Biochemist: The target is the sulfur carrier subunit of molybdopterin synthase, with this sequence: MDDLGSDIKAVKIKLLFFGSLAESMGEREIEVVLSKGTTISQLLDRFQLSDIVNNGVKVAINGEIIQNHGEIIADSSEVAFLPPFSGG

The binder is an antibody Fv, starting from: VH: EVQLVQSGAEVKKPGSSVKVSCKASGGTFSKYAISWVRQAPGQGLEWMGVIDPDFVAPNYAQKFQGRVTITADESTSTAYMELSSLRSEDTAVYYCARYAVRRSVPDREVYWGQGTLVTVSS VL: NFMLTQPHSVSESPGKTVTISCTRSSGGIGVNPVQWYQQRPGSAPTTVIYDNSKRASGVPDRFSGSIDSSSNSASLTISGLKTEDEADYYCQSDLLIRNRLVFGGGTKLTVL

The predicted pose of the binder on its target:
């Protein structure tokens, strides 16, 4: 099916699961291709990761922890999921 | 009320192609994925591929890569599956299934079409 | 990549309770929602359970679904068995990596 004459651009991103998440997810690293303009919120929703993030898993993009999940994910981004740690 | 209605049974010769339609009614089309699943006589359910509005392109099972094409027409709420280079082992009932991938979609129930028998014989 | 393993067949008497298991080979069972489908001979599958434990429209409350992280499995439980429950039952989950469906091999339920 053709779109209305516009080019649809995709972004290829890498999902990284650290610590115990790699074991529970069954994968340490996953490449996905998504529509341009996908936000972190939409990614979490699509891959059913909102609950673990709401329970303390941090999201980092290219090594930087991001708290605003309305941010659009750029092509070639590495999106890491980091289990919480206790500071004590 | 969501209902998936598929095109009728087909008898095909080896080497030909078949295109099966799946029309969704009673709900929105653009927030849902449509998967195609087939079932050979006496066998289990075999996933063939999906078209998902969140992805640029359909995703196909490796077994069918290069022979299957899945498309959708939002204006008619209809998905299509075309399987080419048919062989006798492609004889099966072909089903469409509509489901939500995102947790935020409120109607997350999976709905199935009635099935389309495709018989490949010489 | 993961597989879902179901027993090939189960049987039980009318009025009793049966549980059909669905064991996930790698990754956690709770990572992806599990669906359960009923298929009577000659008919299309119909959904009985979605999102692990939610009953589909029109499904009696004697059907229930659950997941168990310790055994890494999902279960479909049918209480008060009726002869009309005799069917094939399939579990299904996603493969997160590729946005695809993974089906169990199916379980034939016989109501004796």
């Amino acid at each position: 099916m053709d779109d209305l004459g516009s080019d649809i651009k995709a972004v290829k991103i890498k999902l990284l699961f650290f610590g115990s998440l790699a074991e529970s997810m069954g994968e340490r690293e996953i490449e996905v291709v998504l529509s341009k303009g996908t936000t972190i919120s939409q990614l979490l929703d699509r891959f059913q990761l909102s609950d673990i993030v709401n329970n303390g898993v941090k999201v980092a993009i290219n090594g930087e922890i991001i708290q605003n999940h309305g941010e659009i994910i750029a092509d070639s981004s590495e999106v890491a999921f980091l289990p919480p740690f206790s500071g004590g | 009320e969501v209902q998936l209605v598929q095109s009728g049974a087909e008898v095909k010769k080896p080497g030909s192609s078949v295109k099966v339609s799946c029309k969704a009614s009673g709900g929105t089309f653009s927030k849902y994925a449509i998967s195609w699943v087939r079932q050979a006589p006496g066998q289990g359910l075999e996933w063939m591929g999906v078209i998902d509005p969140d992805f640029v392109a359909p995703n196909y099972a490796q077994k069918f890569q290069g022979r299957v094409t899945i498309t959708a027409d939002e204006s008619t709420s209809t998905a299509y599956m075309e399987l080419s280079s048919l062989r006798s082992e492609d004889t099966a009932v072909y089903y469409c299934a509509r489901y939500a991938v995102r947790r935020s979609v409120p109607d997350r129930e999976v709905y199935w079409g009635q099935g389309t028998l495709v018989t490949v014989s010489s | 990549n993961f597989m879902l393993t179901q027993p090939h067949s189960v049987s039980e008497s009318p009025g009793k309770t049966v549980t059909i298991s669905c064991t996930r080979s790698s990754g956690g069972i709770g990572v992806n929602p599990v669906q359960w489908y009923q298929q009577r001979p000659g008919s299309a599958p119909t959904t009985v359970i979605y999102d692990n434990s939610k009953r589909a429209s029109g499904v009696p409350d004697r059907f229930s679904g659950s997941i168990d992280s310790s055994s890494n499995s999902a279960s479909l439980t049918i209480s008060g068995l009726k002869t009309e429950d005799e069917a094939d039952y399939y579990c299904q989950s996603d493969l997160l990596i590729r946005n695809r469906l993974v089906f169990g091999g199916g379980t034939k339920l016989t109501v004796l």

Where does it sit?

Structural biologist: On a site combining hydrophobic target residues, including M25, I30, L34 and F47, with polar and charged ones such as D45, R46 and Q48. Numbering is sequential along each chain, and antibody residues are marked heavy or light. Every structure and change in binding here comes from computation, not measurement.

Biochemist: What does light L96M do in CDR-L3?

Structural biologist: Computed binding stays about level. Methionine keeps leucine's contact with target F47, adds Q48 and hydrogen bonds through its backbone to R46. Those additions bring no clear benefit, so the starting sequence remains the working design.

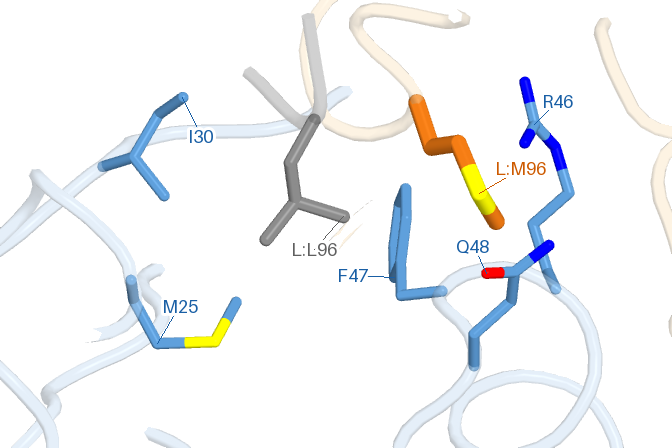
Light L96M near target R46, F47 and Q48, with the old side chain gray, the new one orange and target residues blue. Throughout, dashed lines are the polar contacts of just the one model drawn; a bond that most other predictions lack is treated as absent in the text.

Biochemist: And heavy F55Y, in CDR-H2?

Structural biologist: Computed binding is essentially unchanged. Phenylalanine lies against target L34, R46 and F47. Tyrosine trades F47 for V33 and hydrogen bonds to R46, while heavy D54 gains a backbone-to-backbone bond with target S35. Either ring seems to serve, and phenylalanine stays.

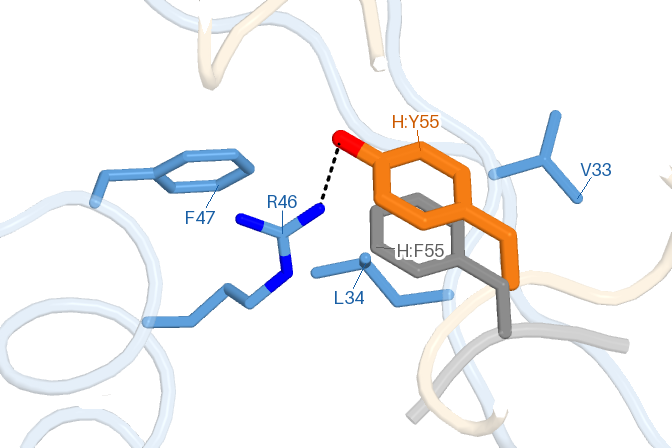
Heavy F55Y with target V33, L34, R46 and F47.

Biochemist: What about its neighbor, with heavy D54T?

Structural biologist: Computed binding goes up. Aspartate rests against target R46 and hydrogen bonds through its backbone to S35, whereas threonine keeps only the R46 contact. The contacts don't explain the gain, but a negative charge appears unnecessary here, perhaps because heavy D52 already pairs with that arginine. Heavy T54 enters the working design.

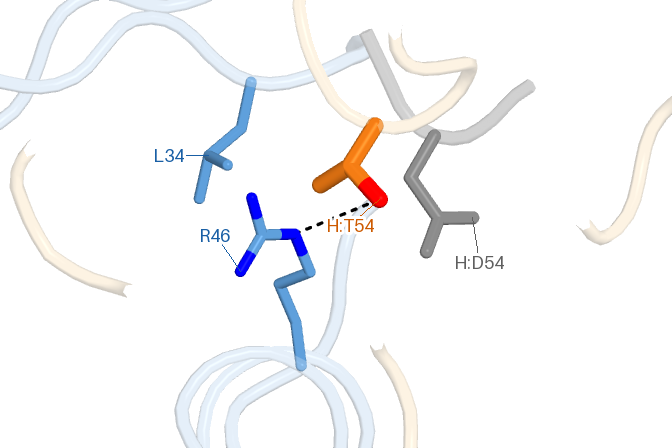
Heavy D54T beside target L34 and R46.

Biochemist: How does heavy V101D fare in CDR-H3?

Structural biologist: It sends computed binding sharply down. Valine sits against target R46, with its backbone bonded to Q48. The aspartate design cannot be placed reliably, so its contacts are unknown. Burying a carboxylate may cost more than the nearby arginine repays. Valine stays.

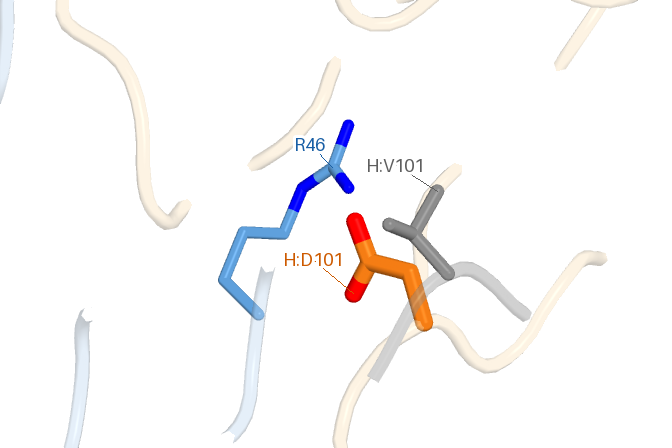
Heavy V101D with target R46.

Biochemist: What happens with heavy R102S?

Structural biologist: Computed binding goes down, so arginine is kept. It contacts target D45 and R46, while serine meets only D45, albeit with a hydrogen bond. Heavy V101 also loses its bond to target Q48, and light I97 loses target M25 and F47. A long, positive side chain may suit the acidic D45 better.

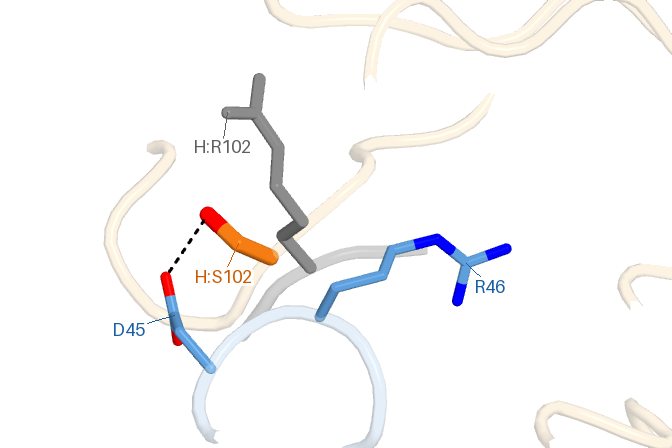
Heavy R102S beside target D45 and R46.

Biochemist: And the adjacent substitution, heavy R103V?

Structural biologist: That lowers computed binding too, and is set aside. Like arginine, valine touches target Q48 and bonds through its backbone to D45, but light G28 loses its backbone bond with target S24. Removing a positive charge near target D45 and D51 may also matter.

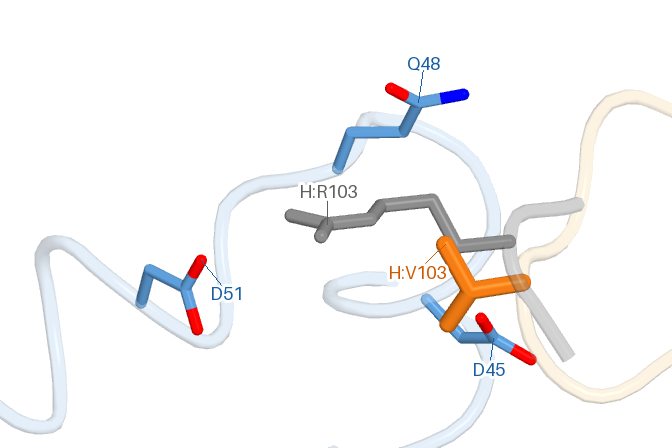
Heavy R103V with target D45, Q48 and D51.

Biochemist: What comes of heavy S104Y?

Structural biologist: Computed binding falls. Serine hydrogen bonds to target D45 through both backbone and side chain, whereas tyrosine merely grazes D45 and D51. Its hydroxyl probably sits too far out to reproduce that close arrangement. The working design keeps serine.

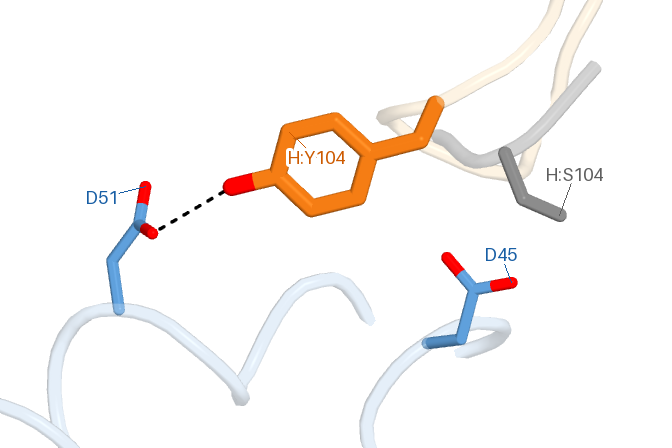
Heavy S104Y near target D45 and D51.

Biochemist: Back in CDR-L3, what about light L96Y?

Structural biologist: Computed binding holds steady, and leucine stays. Both residues touch target F47 and Q48 in this background. Tyrosine adds a backbone bond to target R46, while light I97 loses target E27. Taken with methionine, this suggests that several bulky, largely hydrophobic side chains fit.

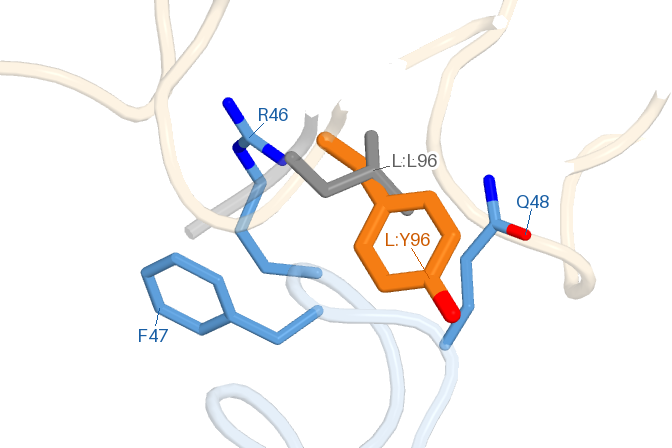
Light L96Y with target R46, F47 and Q48.

Biochemist: How does the design with heavy R102N do?

Structural biologist: Computed binding goes far down. Arginine lies along target D45 and R46, but asparagine yields no dependable model of the complex. Like serine, it gives up length and charge, though why it fares worse than serine is unclear. Arginine remains.

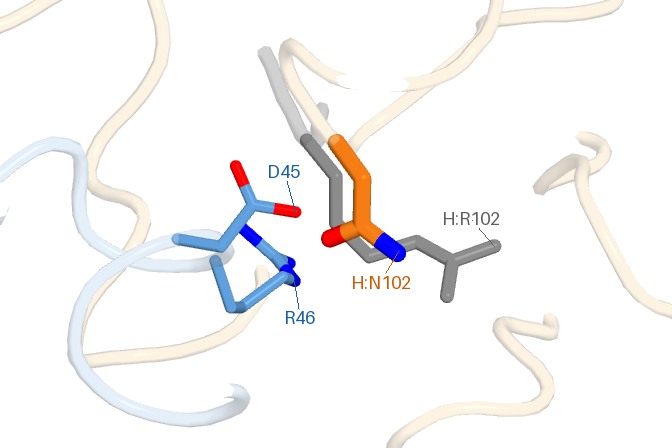
Heavy R102N with target D45 and R46.

Biochemist: And light G27N, in CDR-L1?

Structural biologist: There is a large drop in computed binding, so glycine is retained. It only brushes target E23, S24 and G26, and the new design has no trustworthy placement to compare. The loop may need glycine's unusual backbone freedom, or lack room for a side chain.

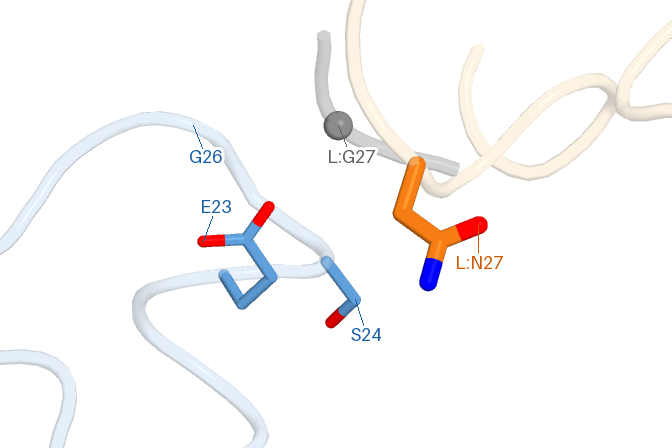
Light G27N laid onto the earlier design's pose, near target E23, S24 and G26.

Biochemist: What does light I97V do in CDR-L3?

Structural biologist: It leaves computed binding about where it is. Isoleucine reaches target M25, E27, I30 and F47, and the shorter valine keeps I30 and F47. That hydrophobic contact seems sufficient to match isoleucine, which stays in the working design.

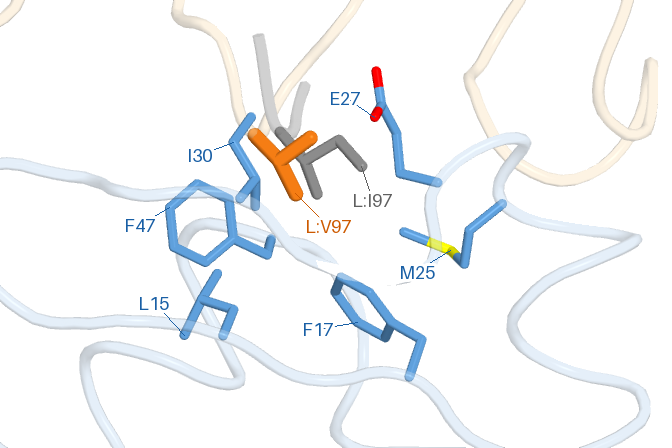
Light I97V among target M25, E27, I30 and F47.

Biochemist: What about heavy T54V?

Structural biologist: Computed binding goes down, although valine keeps the contact with target R46 and adds backbone hydrogen bonds to S35. Valine has nearly threonine's shape, with a methyl replacing the hydroxyl, so polarity beside the arginine probably matters. Threonine is kept.

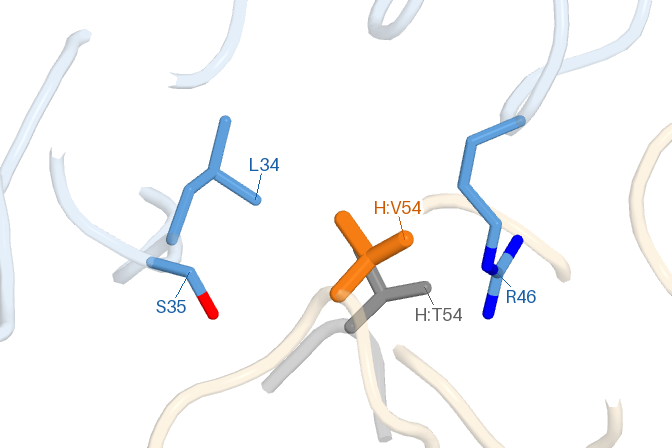
Heavy T54V with target L34, S35 and R46.

Biochemist: And the reverse exchange in CDR-L1, light V31T?

Structural biologist: Computed binding hardly moves. Valine touches target S24 and M25, while threonine keeps M25 and hydrogen bonds to the backbone of S24. The new bond may just repay the cost of taking a hydroxyl out of water. Valine stays.

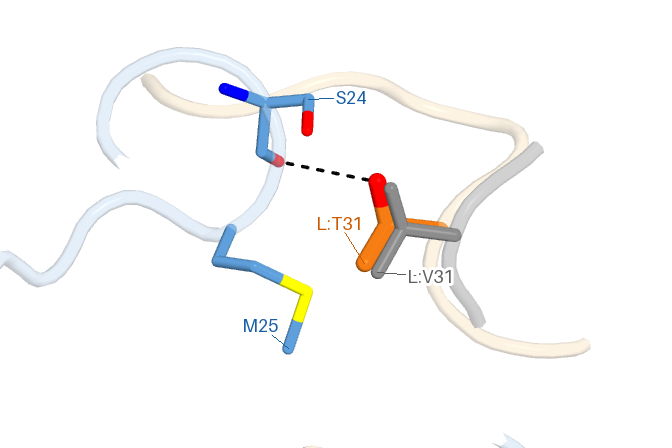
Light V31T beside target S24 and M25.

Biochemist: What happens with light L95N in CDR-L3?

Structural biologist: Computed binding goes up by a large margin, and the substitution joins the working design. Neither residue makes a lasting contact with the target. Elsewhere, heavy F55 gains contact with target L34, and light P33 loses target Q48. Those shifts don't account for so large a gain, which may come from an effect on the loop's shape.

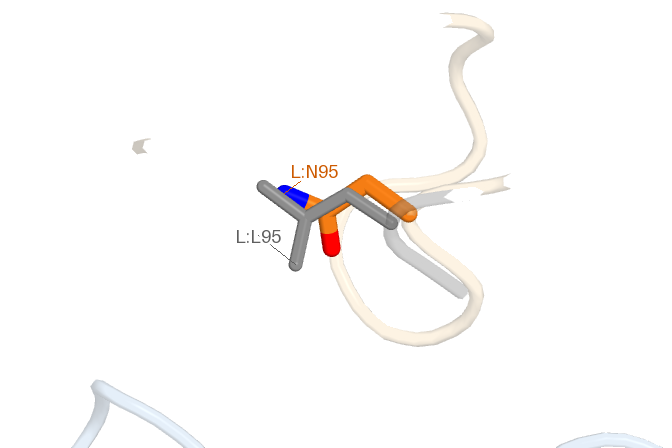
Light L95N, with no target residue close enough to be drawn.

Biochemist: How does light I97L fare?

Structural biologist: Computed binding rises, and leucine is carried forward. In this background isoleucine touches target F17, M25, E27 and F47, and leucine keeps them all while adding I30. Branching farther from the backbone may fit this mostly hydrophobic patch better. Heavy T54 also exchanges a backbone bond to target S35 for a side-chain hydrogen bond to R46.

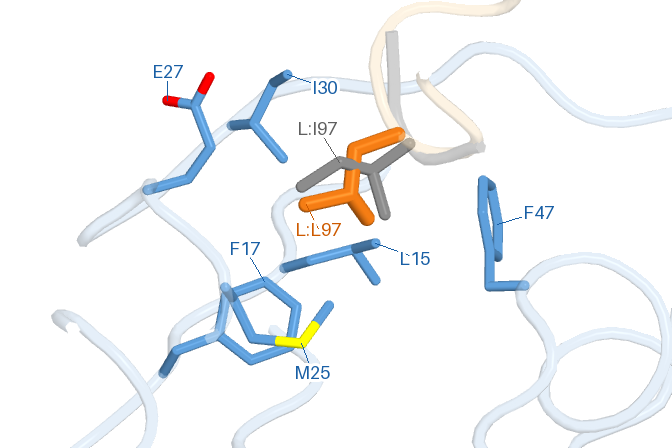
Light I97L among target F17, M25, E27, I30 and F47.

Biochemist: What about heavy R102K?

Structural biologist: Computed binding is much the same. Lysine preserves the contact with target D45, although heavy T54 loses target R46 and heavy F55 loses target F47. Set beside serine and asparagine, this supports a preference for length and positive charge. The working design keeps arginine.

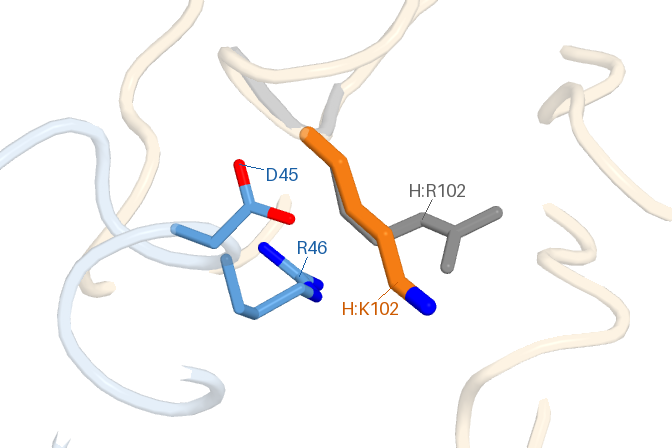
Heavy R102K near target D45 and R46.

Biochemist: And heavy T54S?

Structural biologist: There is no clear change in computed binding, so threonine stays. Serine still rests against target R46 but lacks threonine's hydrogen bond to it. Given aspartate and valine, being small, polar and uncharged seems to count for more than that particular bond.

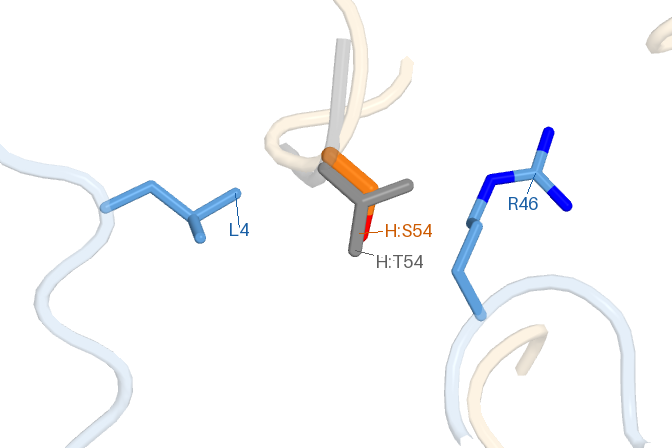
Heavy T54S with target L4 and R46.

Biochemist: What does heavy F55R do?

Structural biologist: It takes computed binding down, and phenylalanine remains. The ring contacts target L34, R46 and F47, while arginine keeps only F47. Target R46 also loses its salt bridge with heavy D52 and its contact with heavy V101, and bonds to the backbone of heavy T54 instead of the side chain. A positive charge so close probably unsettles it.

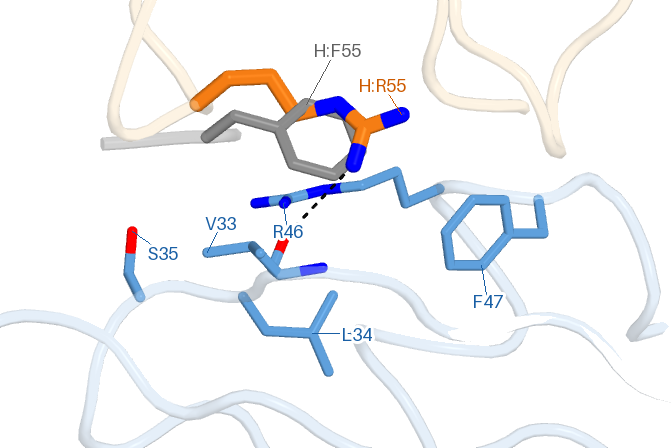
Heavy F55R beside target L34, R46 and F47.

Biochemist: Which design comes out best overall?

Structural biologist: The one combining heavy D54T, light L95N and light I97L. Its computed binding is far above that of the start, and its interface is predicted with confidence. Its sequence is: VH: EVQLVQSGAEVKKPGSSVKVSCKASGGTFSKYAISWVRQAPGQGLEWMGVIDPTFVAPNYAQKFQGRVTITADESTSTAYMELSSLRSEDTAVYYCARYAVRRSVPDREVYWGQGTLVTVSS VL: NFMLTQPHSVSESPGKTVTISCTRSSGGIGVNPVQWYQQRPGSAPTTVIYDNSKRASGVPDRFSGSIDSSSNSASLTISGLKTEDEADYYCQSDNLLRNRLVFGGGTKLTVL

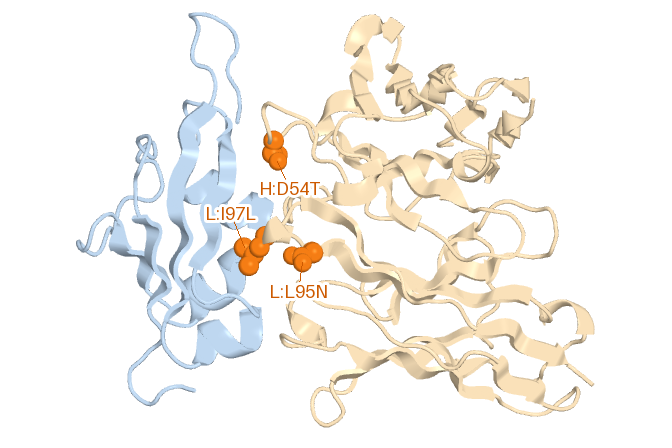
The whole final complex, with the target pale blue, the binder pale orange and side chains that differ from the start as orange spheres.

Biochemist: So what does this target want from a binder?

Structural biologist: The predictions favor surrounding target R46 with a salt bridge from heavy D52, a hydrogen bond from light N99, a small hydroxyl residue at heavy 54, an aromatic ring at heavy 55 and valine at heavy 101. Around target D45, they favor a long, positive side chain at heavy 102, serine at heavy 104 and arginine at heavy 103, which also pairs with target D51 in the final model.

On the hydrophobic patch around target F47, they favor leucine at light 97, beside a salt bridge from light R98 to target E27. Light 96 and light 31 tolerate some variety, and asparagine is preferred to leucine at light 95 despite having no steady contact. The predictions argue against aspartate at heavy 101, arginine at heavy 55, valine at heavy 54, short neutral residues at heavy 102 or 103, a bulky ring at heavy 104, and asparagine in place of light G27.